Binder variants against a STAS/SEC14 domain-containing protein from Hymenobacter

Target sequence: MAELASRLYFENAAGRVGEDALGFVRLTYAAGRREMAVWQGLLQHTKHLLARQRSGLLLVDQRHMSAFSLSEQAWLIEQWLPQAIVEGGYRYGAVVQAQDAFARLAMDTVRLHAQALELTYRYFPEEASAIAWLEQQLTW

Starting minibinder sequence: NIMKEEKLKKLREKRDLIAGYLAEYEEKRKGSTDVSESAQAQAEAYEEQKAEYRKVKRQIKELEAQ

Folding the sequences together gives this model.
């Protein structure tokens, strides 16, 4: 239902990214293993949509996501996040928490390494609370 | 120096973070016979993180010795 409220921008085997009617970007991870290049393509489209939309707001739905591998974590920390901030204007990430514990560990590791970046990550057990928080960022 | 101290702080935080998740998984799997693809993927992630845990501990020791 939430995805019916968004406009699809890009989709592949790793997931989908679109624009929410409320003015933030939605990234939804598919279940299962990811191929590195496919996942990187999904994230590059996410960055491009963030740059187009210019809100700096991303809802990251990780509920069914398998854990990031160590190489996925490294690329996210060292390449994608700095680029998303500088090129995409990424500022607020609302993460709907993964069900898998090691997927949560991977994201905690990314957050630990991202502490020096001008980016706020916040975790939510449910999508509704993540959306409510992002809406609060839109009023300014 | 300040860069060394900052690197050590991050490595120790990463070590402790991994250790917590490893312990949680070990407790959860006691008596489990689950052999699903999901359980196998979790076991693989667990082994990868155990190896990372050992690597981080080694990096801490090496940096402390400089």
């Amino acid at each position: 239902m939430a995805e019916l409220a968004s406009r699809l921008y890009f989709e592949n085997a790793a997931g989908r990214v679109g624009e929410d009617a409320l003015g933030f970007v939605r990234l939804t991870y598919a279940a299962g293993r990811r191929e590195m290049a496919v996942w990187q393509g999904l994230l590059q489209h996410t960055k491009h949509l963030l740059a187009r939309q210019r809100s700096g707001l991303l809802l990251v739905d990780q509920r069914h996501m398998s854990a990031f591998s160590l190489s996925e974590q490294a690329w996210l920390i060292e390449q994608w996040l700095p680029q998303a901030i500088v090129e995409g204007g990424y500022r607020y990430g609302a993460v709907v928490q993964a069900q898998d514990a090691f997927a949560r560990l991977a994201m905690d590791t990314v957050r630990l390494h991202a502490q020096a970046l001008e980016l706020t990550y916040r975790y939510f057990p449910e999508e509704a609370s993540a959306i409510a928080w992002l809406e609060q960022q839109l009023t300014w | 120096n300040i860069m060394k101290e900052e690197k050590l702080k991050k490595l120790r935080e990463k070590r402790d973070l991994i250790a917590g998740y490893l312990a949680e998984y070990e407790e959860k799997r006691k008596g489990s016979t689950d052999v699903s693809e999901s359980a196998q993927a979790q076991a693989e992630a667990y082994e990868e993180q155990k190896a990372e845990y050992r690597k981080v501990k080694r990096q801490i020791k090496e940096l402390e010795a400089q």

Every structure and outcome below was computed, and none was confirmed by experiment.

1. The first mutant combined E to Y at position 13, in the binder's first helix, with E to R at position 48, in its second. E13 had rested against target L112, and E48 against target L70. With these substitutions, the binder was predicted to hold the target far less firmly. The complex could not be placed reliably, so there were no new contacts to read. Both changes removed a negative charge and added bulk, and neither could be blamed separately. The starting design remained the baseline.

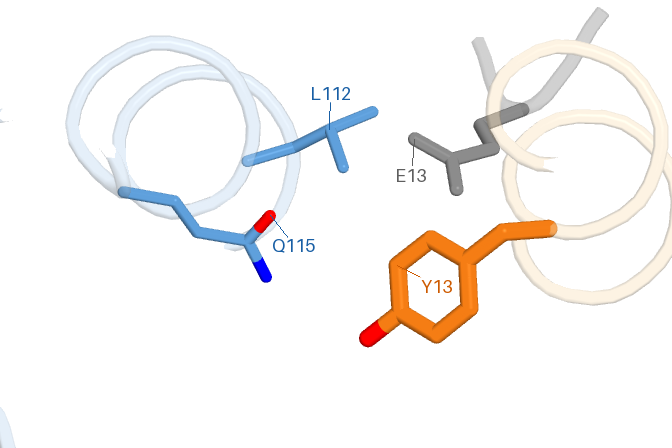
E to Y at binder position 13, with the old side chain in gray, the new one in orange, and target L112 and Q115 in blue. Here and below, any dashes link polar atoms that lie close in one sampled model; only those that persist from model to model count as bonds in the text.

2. K to F at position 10 replaced a first-helix lysine that only grazed target L112. This substitution in the binder greatly strengthened predicted binding. F10 packed against target L112 and H113, while binder K14 shifted from H113 to L112. The aromatic ring probably covered this part of the target helix better than a flexible, charged side chain could. The mutant became the baseline.

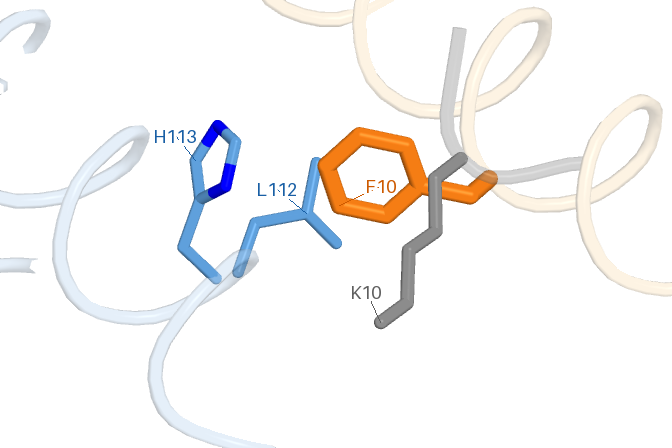
K to F at binder position 10, with target L112 and H113.

3. E to L at position 48 removed a glutamate that, in the baseline, lay against target L70 and hydrogen-bonded to its backbone. Benchmarked against the baseline, the mutant ranked lower for predicted binding. L48 made no lasting contact, and binder E52 also lost its hold on target L70. Leucine might have seemed a natural partner for another leucine, but its side chain cannot form the hydrogen bond that probably positioned this end of the interface. E48 was kept.

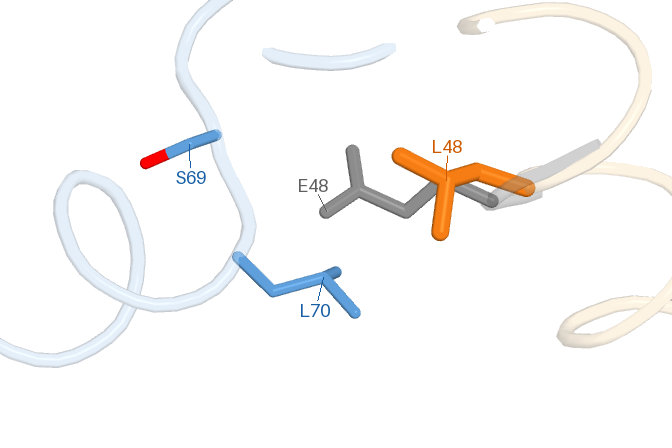
E to L at binder position 48, with target S69 and L70.

4. K to Y at position 14 exchanged a first-helix lysine that leaned on target L112. Essentially no effect on affinity was predicted. Y14 reached across target T109, L112 and H113, a broader footprint than the lysine had. The contacts did not explain why the extra coverage brought no gain, and the baseline stayed as it was.

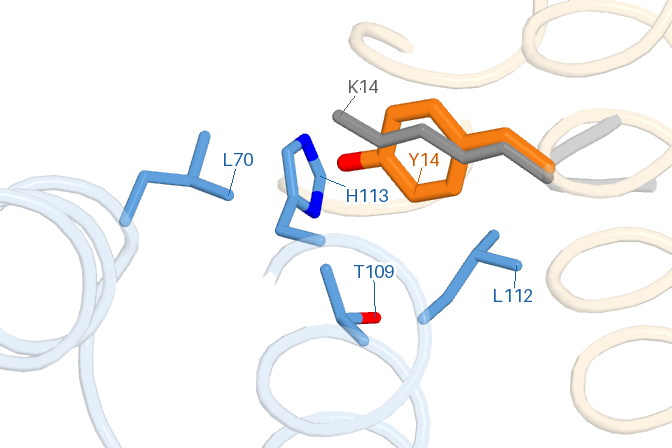
K to Y at binder position 14, with target L70, T109, L112 and H113.

5. E to M at position 13 was paired with Y to L at position 21, both in the first helix. E13 had touched target L112, while Y21 had lain against target A101, R104 and L105 and hydrogen-bonded to D108. With this pair, the modelled binder held the target much less firmly. No dependable arrangement of the complex emerged. Leucine lacks both the broad ring and the hydroxyl of tyrosine, which made position 21 a plausible cause, but the change at position 13 could have mattered as much. Neither substitution was kept.

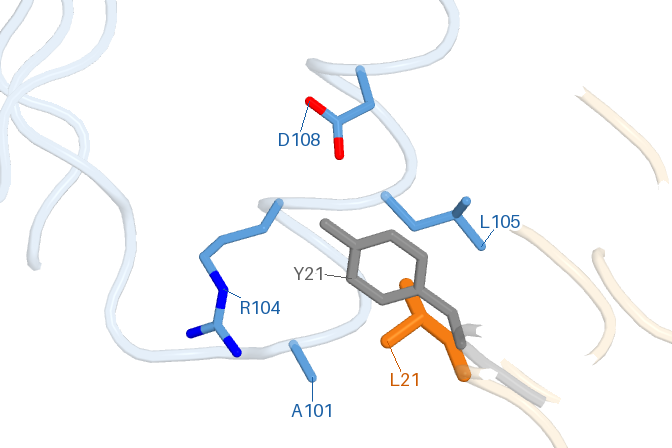
Y to L at binder position 21, with target A101, R104, L105 and D108.

6. F to T at position 10 came with E to Q at position 44. F10 had covered target L112 and H113, and E44, in the second helix, had formed a salt bridge with R33 in a target loop. Together these substitutions weakened predicted binding. T10 and Q44 only brushed those partners, binder K14 moved from target L112 to T109, and binder E48 lost its packing against target L70. Threonine was probably too small to stand in for the ring, and glutamine had no charge to pair with arginine, though their shares of the loss could not be separated. The baseline was retained.

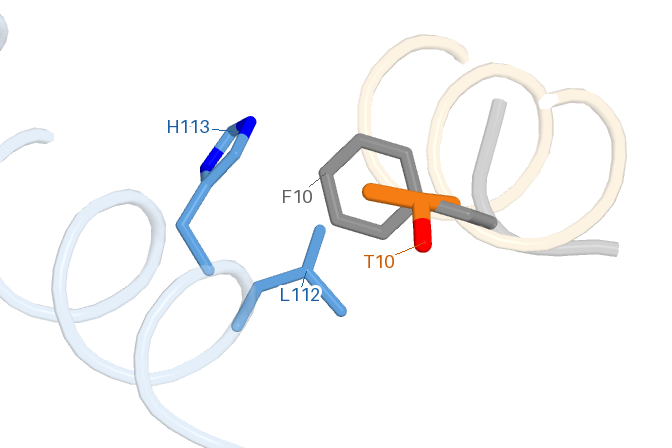
F to T at binder position 10, with target L112 and H113.

7. E to F at position 13 was combined with Y to M at position 25. In the baseline these first-helix residues met target L112 and F102, respectively. Set against that baseline, the mutant ranked far lower for computed binding. Its position on the target was too uncertain for contacts to be assigned. Losing an aromatic partner for target F102 may have hurt, as may putting a bulky ring in place of binder E13. Both substitutions were dropped.

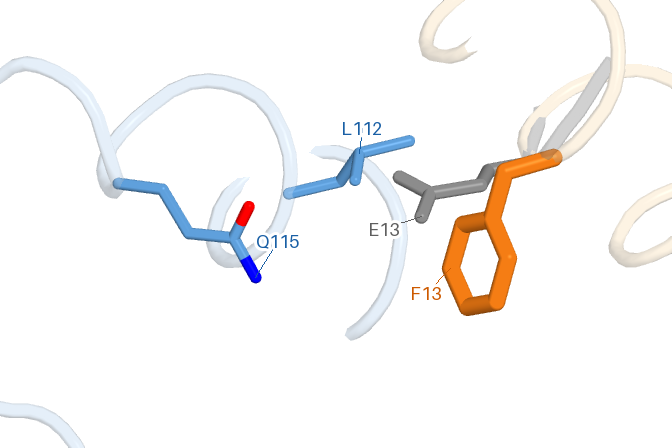
E to F at binder position 13, with target L112 and Q115.

8. Y to R at position 25 changed only the tyrosine that sat against target F102. The expected effect on affinity was severely detrimental. No trustworthy binding geometry was obtained, and here a single substitution was responsible. The likely reading was that target F102 needed a ring or a similar nonpolar surface beside it, which a flexible, charged arginine supplied poorly. Y25 stayed.

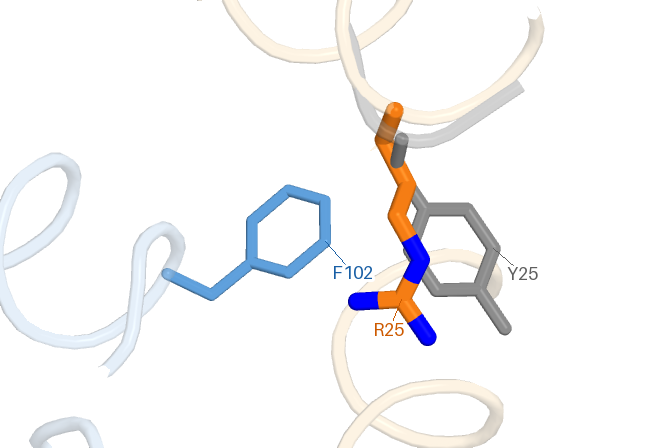
Y to R at binder position 25, with target F102.

9. E to K at position 48 reversed the charge of the residue that packed against target L70 and bonded to its backbone. With lysine there, the binder was predicted to grip the target far more loosely. K48 found no stable partner, and the losses spread: binder E52 left target L70, binder E44 lost its salt bridge to target R33, and binder K14 came off target L112. Lysine cannot accept a hydrogen bond as glutamate does, and its positive charge may also have been unwelcome on the helix facing target R33. The baseline was unchanged.

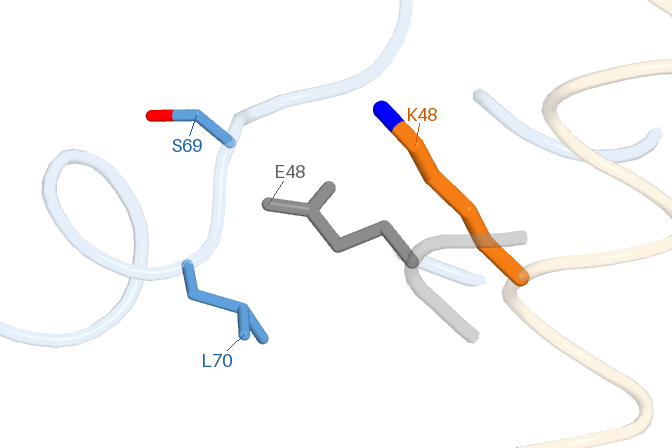
E to K at binder position 48, with target S69 and L70.

10. K to Y at position 14 was tried together with A to S at position 45. K14 had contacted target L112, and A45, in the second helix, had sat against target F102. This pair of substitutions strengthened modelled binding. Y14 spread over target T109, L112 and H113, and S45 kept the contact with F102. Because Y14 alone had made little difference in mutant 4, the serine appeared to contribute, either by itself or in concert with the tyrosine. The contacts did not show how, since S45 gained no hydrogen bond to the target. Both substitutions entered the baseline.

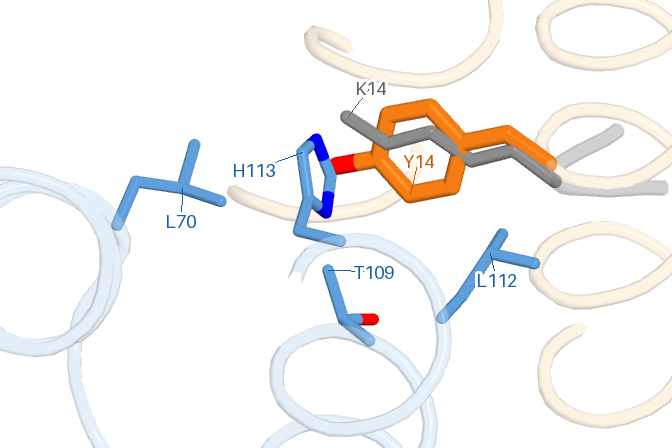
K to Y at binder position 14, shown with target L70, T109, L112 and H113.

11. V to E at position 35, in the binder's loop, accompanied A to N at position 65, near the end of its second helix. Neither original residue had engaged the target consistently. Compared with the baseline, the mutant ranked about equally for predicted binding. E35 and N65 also made no sustained contact, so the added polarity was probably tolerated because both sites lay outside the interface. They were not carried forward.

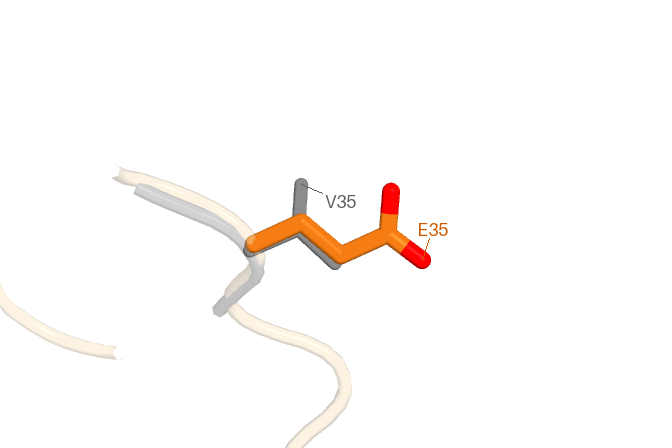
V to E at binder position 35, with no target residue near enough to be drawn.

12. E to Q at position 48 put a neutral amide of similar size in place of the carboxylate bonded to the backbone of target L70. The computed effect on affinity was detrimental. Q48 did not stay in contact with the target, and binder Q42 lost its hydrogen bond to target D100, although binder E24 gained a salt bridge to target R104. Matching the shape of glutamate was apparently not enough, perhaps because a charged carboxylate is the stronger hydrogen-bond acceptor. E48 was again retained.

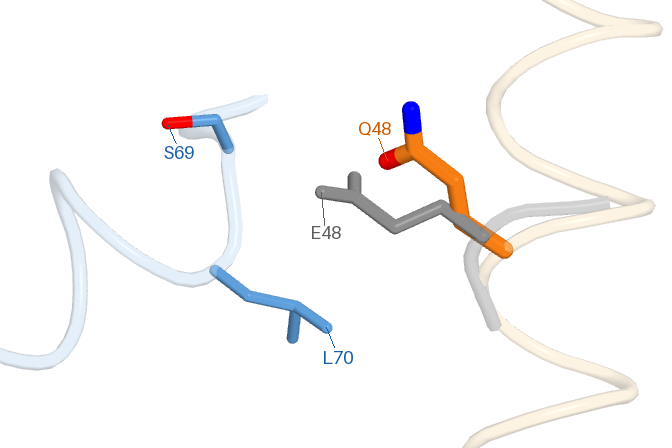
E to Q at binder position 48, with target S69 and L70.

13. E to I at position 24 replaced a first-helix glutamate that made only glancing contact with target R104 in the baseline. With isoleucine, the binder was predicted to hold the target about as firmly. I24 had no persistent partner on the target. This suggested that the glutamate contributed little, even though it formed a salt bridge with R104 in some other variants. The substitution was not adopted.

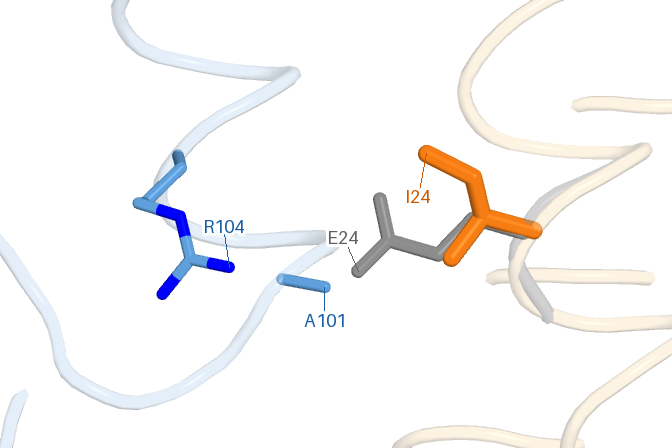
E to I at binder position 24, with target A101 and R104.

14. Y to L at position 46 altered a second-helix tyrosine that packed against target F102. The substitution weakened predicted binding. L46 still touched F102, while binder Y21 gained packing against target D108 and binder E24 paired with target R104. The pattern of contacts therefore did not account for the loss, but the smaller leucine may have enclosed the target's phenylalanine less well than a flat ring did. Y46 was kept.

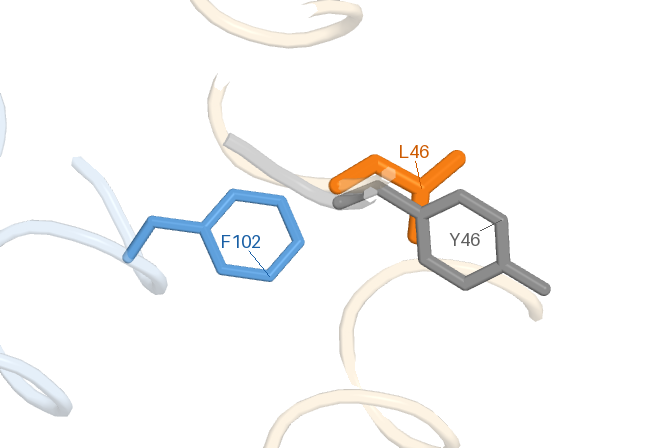
Y to L at binder position 46, with target F102.

15. Q to R at position 42 was joined with E to L at position 48, both in the second helix. Q42 had hydrogen-bonded to target D100, and E48 to the backbone of target L70. Benchmarked against the baseline, this mutant ranked far lower for modelled binding. R42 merely skimmed target D100 and F102, forming no salt bridge, and L48 had no settled contact. Gains between binder Y21 and target D108, and between binder E24 and target R104, did not compensate. L48 alone had been unfavorable on an earlier baseline, so it probably explained part of the drop, while the arginine's share remained uncertain. Neither was kept.

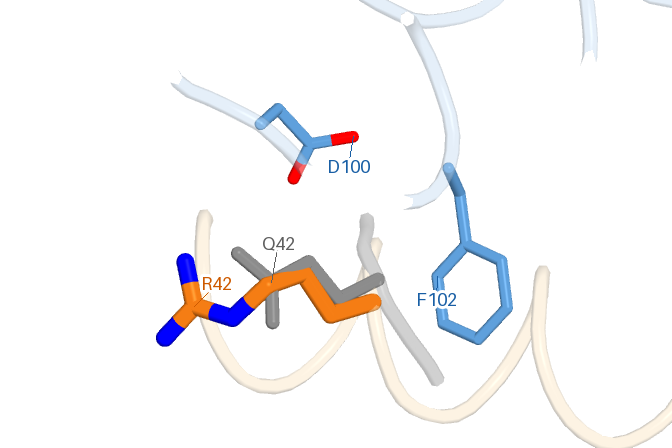
Q to R at binder position 42, with target D100 and F102.

16. A to L at position 41 enlarged a second-helix residue that had no regular contact with the target. The predicted effect on affinity was beneficial. L41 packed against G32 and R33 in a target loop. Elsewhere, binder L22 met target F102 and binder E24 formed its salt bridge with target R104, while binder Q42 lost its hydrogen bond to target D100. The longer nonpolar side chain probably bridged a gap that alanine could not span. This mutant became the baseline.

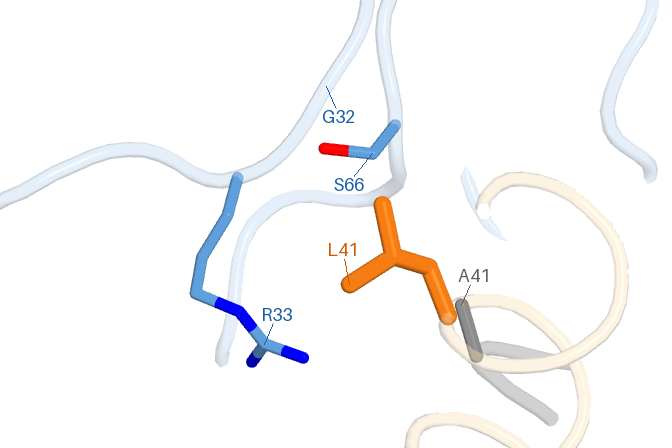
A to L at binder position 41, with target G32, R33 and S66.

The best design overall was mutant 16, which carried K to F at position 10, K to Y at position 14, A to L at position 41 and A to S at position 45. It ranked far above the starting design for predicted binding, and its interface was modelled with confidence.

Final sequence: NIMKEEKLKFLREYRDLIAGYLAEYEEKRKGSTDVSESAQLQAESYEEQKAEYRKVKRQIKELEAQ

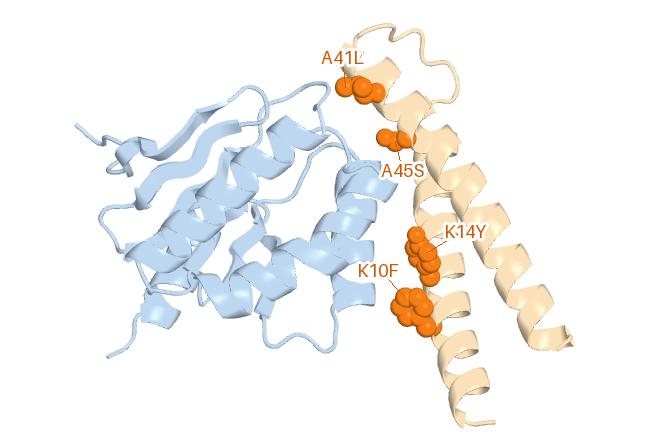
The whole final complex, with the target in pale blue, the binder in pale orange, and the side chains that differ from the start as orange spheres.

Taken together, the predictions favored a binder that surrounded target F102 and covered the helical surface running from it to H113. Binder L22, Y25, S45, Y46 and Q49 enclosed F102, with tyrosine preferred over arginine at position 25 and over leucine at position 46. Binder L17 and Y21 lay over target L105 and D108, and Y21 added a hydrogen bond, although its value was never isolated. At target L112 and H113, an aromatic ring at binder position 10 was strongly favored, while tyrosine at position 14 was part of a gain only alongside serine at position 45.

At the target's loops, the predictions favored leucine at binder position 41 against G32 and R33, and glutamate at binder position 48 against the backbone of L70. The salt bridge from binder E44 to target R33 also seemed worth keeping, on weaker evidence. The clearest changes to avoid were replacing binder E48, especially with a positive residue, and removing the rings around target F102. Binder E13 called for caution, since every mutant that changed it fared far worse, though each carried a second substitution. Binder positions 24, 35 and 65 tolerated the substitutions tried, with no predicted gain.